The target is a DUF3467 domain-containing protein from Cytophagales.

Target sequence: MKVIFKPEGGFGFFPGLNKPLELSCDNLPEPEAHHLQELLNDACFFDLPSQSPESSRGADQKHYTIQVEDNGQAHSVAFSDTDANAALQNLVSYLSKKQQESRSGL

Starting nanobody, numbered sequentially along the chain: EVQLVESGGGLVQPGRSLTLSCAASGFTFSSASMTWYRQAPGKQRELVAYISDMFTFYADSVKGRFTISRDNAKNSIYLQMNSLRPEDTALYYCAARVFPSRGSLRLEVYWGQGTQVTVSS

Predicted complex (target, then binder):
Amino acid sequence: MKVIFKPEGGFGFFPGLNKPLELSCDNLPEPEAHHLQELLNDACFFDLPSQSPESSRGADQKHYTIQVEDNGQAHSVAFSDTDANAALQNLVSYLSKKQQESRSGL
Amino acid sequence: EVQLVESGGGLVQPGRSLTLSCAASGFTFSSASMTWYRQAPGKQRELVAYISDMFTFYADSVKGRFTISRDNAKNSIYLQMNSLRPEDTALYYCAARVFPSRGSLRLEVYWGQGTQVTVSS
Repeated sequence: MKVIFKPEGGFGFFPGLNKPLELSCDNLPEPEAHHLQELLNDACFFDLPSQSPESSRGADQKHYTIQVEDNGQAHSVAFSDTDANAALQNLVSYLSKKQQESRSGL
Repeated sequence: EVQLVESGGGLVQPGRSLTLSCAASGFTFSSASMTWYRQAPGKQRELVAYISDMFTFYADSVKGRFTISRDNAKNSIYLQMNSLRPEDTALYYCAARVFPSRGSLRLEVYWGQGTQVTVSS
């Protein structure tokens, strides 16, 4: 399973510094991979609409695109932070933390 | 460079305790997830314990006997092993999952060399 996370807009957004996170579950320890699957299940991720019917938003609004590739199937969900329920917010929180680790590196 | 150095292994009698240490350097320790693994002769490597700032996890075979902990001030993790059994005999080593450079999109795994634990009467 591979997860691609792409936040855009909001406070402090810099397009050249905000590259999508790509996270392969093969590189995660089993407990963390299981936790990520629980976050996806709690959000009912694969039942969510592929993208919000919203038009483009201003640069001061935070948007998220999450794509999951699993066993040859892919599902992508796009939403704003104001549209995210608690389960989606938990998923975003995990992925944002991983992205901050990626930006810092060593 | 990333370095992980285990210590605290040894020969102990069944029912005794040991504390293993893993000293880390070369990366931002406080945000990394860390694991203890073990490998006995003729067996596959198995995850023993996991720690991150989100949660801890233990293999069923060690729950209630082993405790993982982290000291960010010392850049170290520990494995407290109580009520040791002969089947706990293995090479124990730590691993860190870290993004190897600023802006890296791939998480990499770094391994320690290991410390031997032998439980025998």

All structures and effects on binding described here come from computation, not from experiment.

Round 1 makes the replacement F99D in CDR3 of the starting nanobody, and predicted affinity is lower. An aromatic ring gives way to a small, charged side chain, but neither version has a reliably modelled complex, so no contact can be blamed. The starting design remains the template, the best design so far, on which each new round is built.

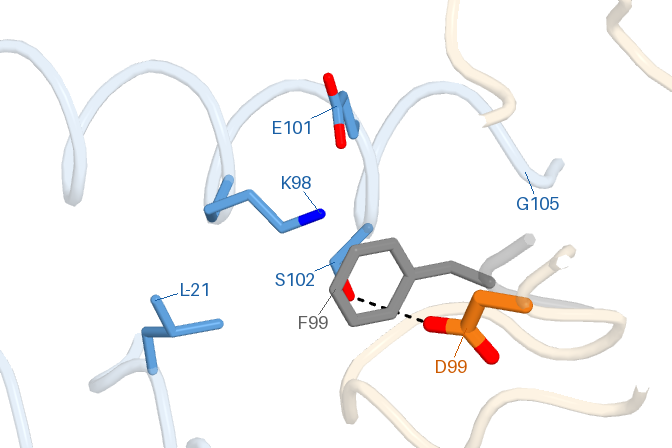
F99D is shown with the old side chain in gray, the new one in orange, and target residues L21, K98, E101, S102 and G105 in blue. Dashes in these pictures mark polar contacts in a single prediction; the description keeps to bonds found in a majority of the models.

Round 2 tries S33V in CDR1, which is expected to hurt. Valine trades a hydroxyl for a branched, nonpolar group. The binder's placement is still uncertain, and the template keeps its serine.

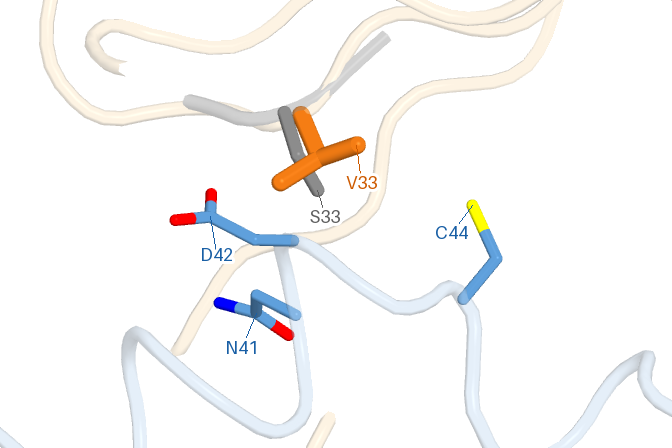
S33V is shown near target N41, D42 and C44, with the old binder laid onto the new pose.

In round 3, T35N in CDR1 and Y50R in CDR2 together lower predicted affinity. The pair adds an amide and a positive charge while removing a ring. Their effects cannot be separated, and both are dropped.

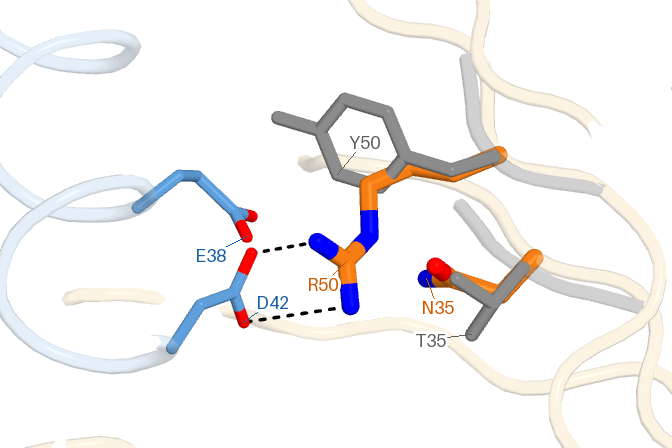
Y50R and T35N appear with target E38 and D42, the old binder superimposed on the new pose.

Round 4 pairs M54N in CDR2 with L105R in CDR3, and predicted affinity is about the same. Making these two hydrophobic positions polar does not settle the nanobody on a site, so the template stands.

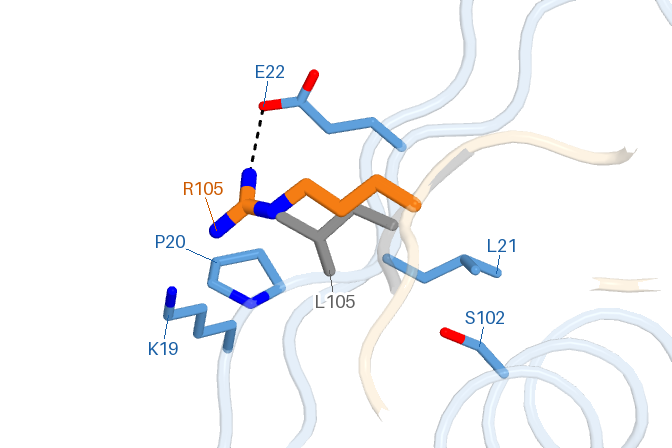
L105R is shown beside target K19, P20, L21, E22 and S102.

Y50F, in round 5, is expected to make little difference. It removes only the tyrosine hydroxyl, and without a dependable pose the result says little about that group's role at an interface. Y50 stays.

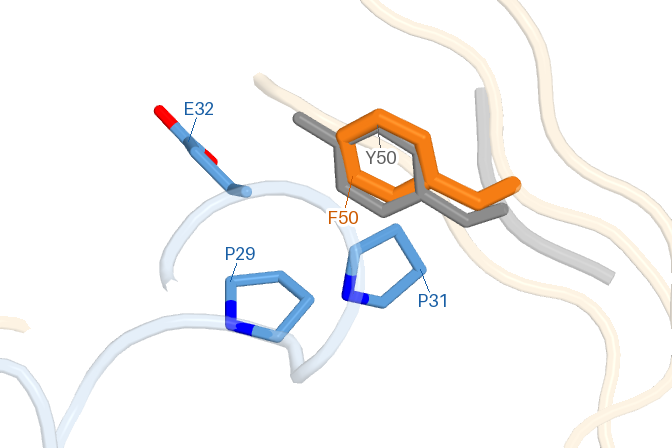
Y50F is shown with target P29, P31 and E32.

Round 6 combines Y50T and D53T in CDR2, leaving predicted affinity roughly unchanged. The binder loses a ring and a negative charge, and its position on the target remains unresolved. Neither threonine is kept.

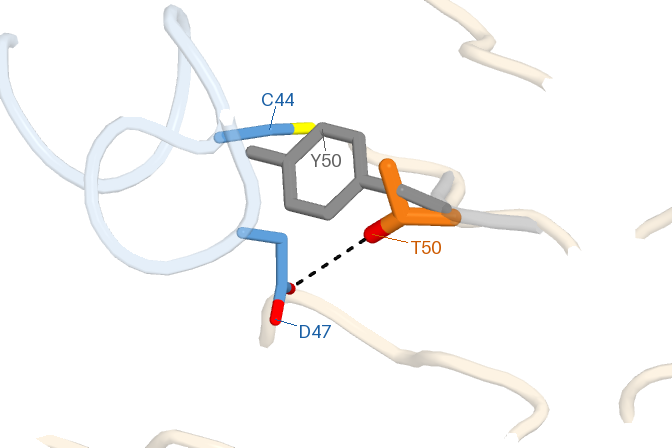
Y50T appears near target C44 and D47, with the old binder laid onto the new pose.

Round 7 brings T28F in CDR1 and V98M in CDR3, a pair that is expected to hurt. Both swap short, branched side chains for larger hydrophobic ones, but there are no trustworthy contacts to explain the decline.

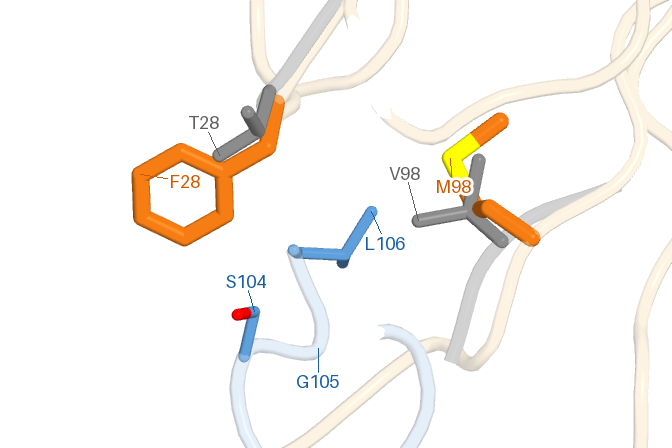
T28F and V98M are shown with target S104, G105 and L106.

With T35M in round 8, predicted affinity is lower. Both variants that replace the binder's T35 have now fared worse, which may reflect a preference for threonine, although only this one isolates the position and neither docks convincingly.

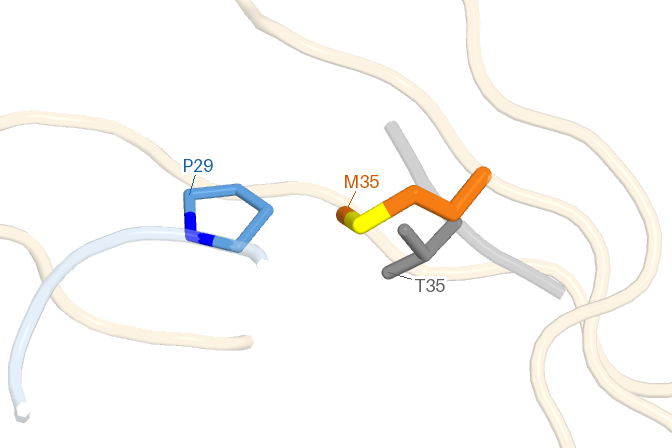
T35M is shown beside target P29.

Round 9 makes S33H in CDR1 and F57E in CDR2, and the combination is expected to hurt. One position gains bulk while the other trades a ring for an acid. The modelled complex is too uncertain to say which matters, and the starting design is still the template.

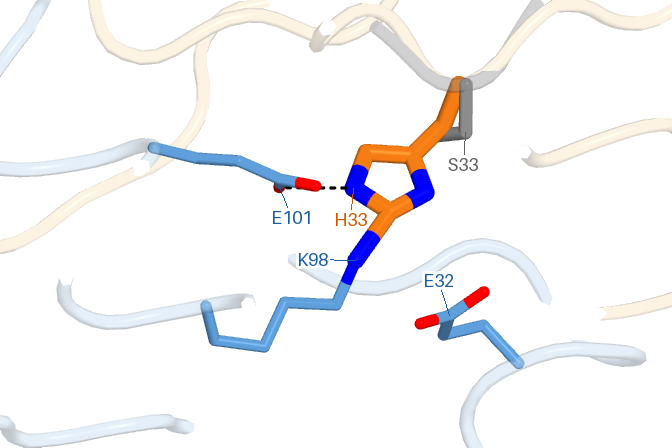
S33H is shown with target E32, K98 and E101.

Round 10 tries L105V in CDR3, and predicted affinity is higher. The nanobody now adopts a well-defined pose, with its V105 resting against E22 in a target strand. Valine's branching favors an extended backbone, so it may help this part of CDR3 lie alongside that strand. The variant becomes the template.

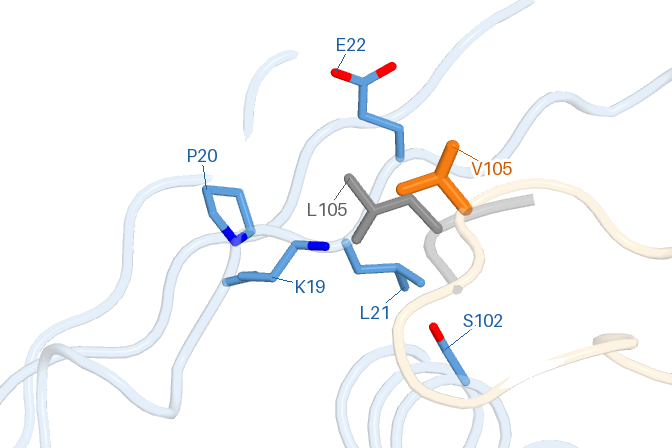
L105V is shown beside target K19, P20, L21, E22 and S102.

Round 11 combines M54F in CDR2 with V109T in CDR3, and is expected to help a great deal. The binder's M54 lies against target Y94, whereas F54 reaches both Y94 and K97 on the same helix. A rigid ring plausibly suits the surface formed by a tyrosine and the hydrocarbon stem of a lysine. Binder position 109 has no consistent target contact before or after, so F54 is the likelier contributor, though it is not tested alone.

Elsewhere, the binder's V2 picks up target L106 and its V105 spreads onto target L23 and S24, while its R97 loses touch with target L28. Both replacements enter the template.

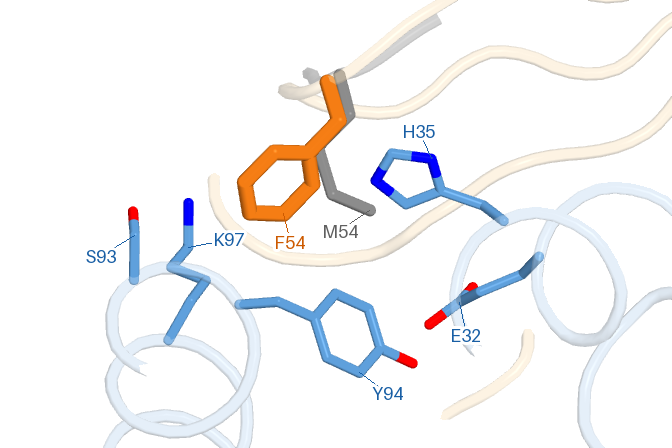
M54F is shown with target E32, H35, S93, Y94 and K97.

In round 12, F57R gives a much lower predicted affinity. Arginine still touches target P31, as phenylalanine does, but a flexible, charged chain is probably a poor substitute for an aromatic face against proline. Other contacts also disappear: binder Y50 with target E32, binder F99 with target L23, and binder V105 with target E22. This suggests a shift across the interface. The template keeps F57.

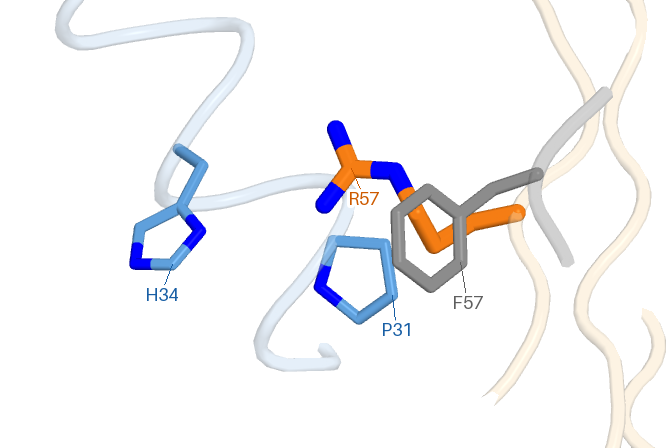
F57R is shown beside target P31 and H34.

Round 13 makes R97H and R102S, both in CDR3, and the pair is expected to help. H97 keeps the arginine's contact with target P29 but gives up its hydrogen bond to the backbone of target N27. At binder position 102, an arginine lying against target R103 becomes a serine that hydrogen bonds to that residue's backbone, which may also relieve repulsion between like charges. The binder's F99 gains contact with target K98, while its V105 stops packing against target L23 and S24. The gain cannot be assigned to either replacement alone, and both are carried forward.

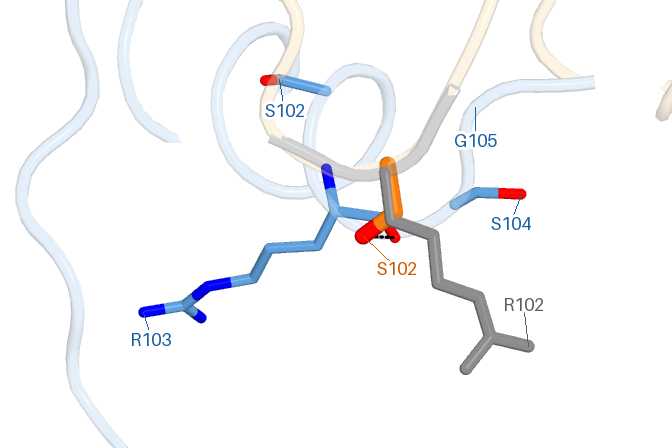
The binder's R102S is shown with target S102, R103, S104 and G105.

Round 14 introduces S31T in CDR1 and S102D in CDR3, and predicted affinity is lower. The binder's S31 sits against target E101, whereas T31 only grazes target E101 and S104. D102 loses the hydrogen bond to the target's R103 backbone and merely brushes target S102, R103 and G105. Unlike serine, a charged aspartate side chain cannot donate a hydrogen bond, which may account for that loss.

The binder's F27 and R106 also lose their packing against target L106 and S24, respectively, and its S104 backbone no longer bonds to target S102. The template is unchanged.

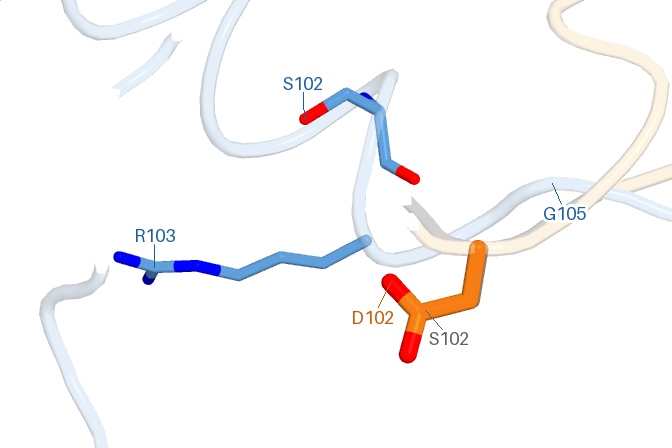
The binder's S102D is shown with target S102, R103 and G105.

Y50F and F99Y, made together in round 15, are expected to hurt. Without the hydroxyl, F50 holds on to target P29 and P31 but loses E32. With an added hydroxyl, Y99 keeps target K98, E101 and S102 and the backbone hydrogen bond with target L106, but loses L23, perhaps because a polar tip is unwelcome beside leucine.

Although the binder's F55 gains target E32, CDR3 loosens along the target strand. Its V105 loses both target E22 and a backbone hydrogen bond with target S24, and its R106 no longer rests on that serine. Neither replacement is kept.

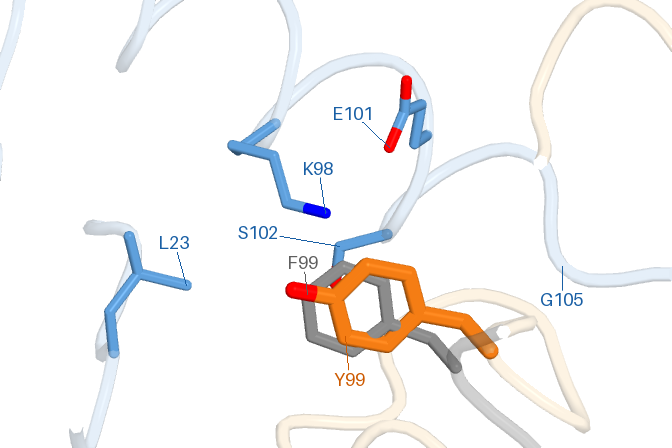
F99Y is shown with target L23, K98, E101, S102 and G105.

Round 16 pairs F54Y with F99Y, and predicted affinity is far lower. Y54 retains the contacts with target Y94 and K97, adds packing and a hydrogen bond with target S93, and bonds to the backbone of target N90 and Y94. The binder's S31 also gains a hydrogen bond to target S104, and its F55 reaches target E32.

However, Y99 again loses target L23, and the binder's Y50 loses target E32. The backbone hydrogen bonds from binder S104 to target S102 and from binder V105 to target S24 disappear too. The new polar contacts may not repay the cost of burying hydroxyls and disturbing CDR3, but each tyrosine's share is unknown. The template keeps both phenylalanines.

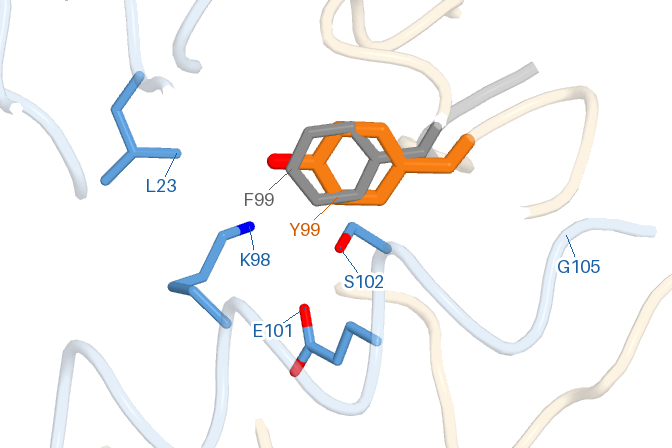
F99Y in this variant is shown among target L23, K98, E101, S102 and G105.

The best design overall is the template from round 13, carrying M54F, R97H, R102S, L105V and V109T. Its interface is modelled with confidence, and its predicted affinity is far higher than that of the starting nanobody.

Final sequence: EVQLVESGGGLVQPGRSLTLSCAASGFTFSSASMTWYRQAPGKQRELVAYISDFFTFYADSVKGRFTISRDNAKNSIYLQMNSLRPEDTALYYCAAHVFPSSGSVRLETYWGQGTQVTVSS

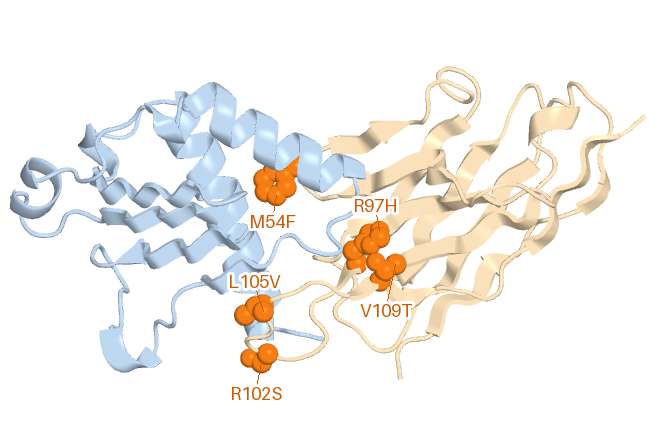
The final complex is shown with the target in pale blue, the binder in pale orange, and side chains that differ from the start as orange spheres.

Against this target, the predictions favor an aromatic CDR2. The binder's F54 lies on target Y94 and K97, next to a salt bridge from binder D53 to that lysine, while its Y50, F55 and F57 gather around target P31. In CDR3 they favor phenylalanine at 99, spanning target L23 and the helix at K98, E101 and S102. They also favor valine at 105, whose backbone pairs with target S24, and a small, neutral hydrogen-bonding residue at 102, tested together with histidine at 97. The binder's R106 adds a salt bridge to target D26, and its V2, F27, V98 and Y110 surround the target's terminal L106.

The predictions argue against arginine in place of the ring at binder position 57. Less directly, since the evidence comes from paired replacements, they also disfavor an acid at 102 and hydroxyls on the rings at 54 and 99. They favor keeping those rings nonpolar and the CDR3 backbone hydrogen bonds intact, even where an alternative offers new polar contacts.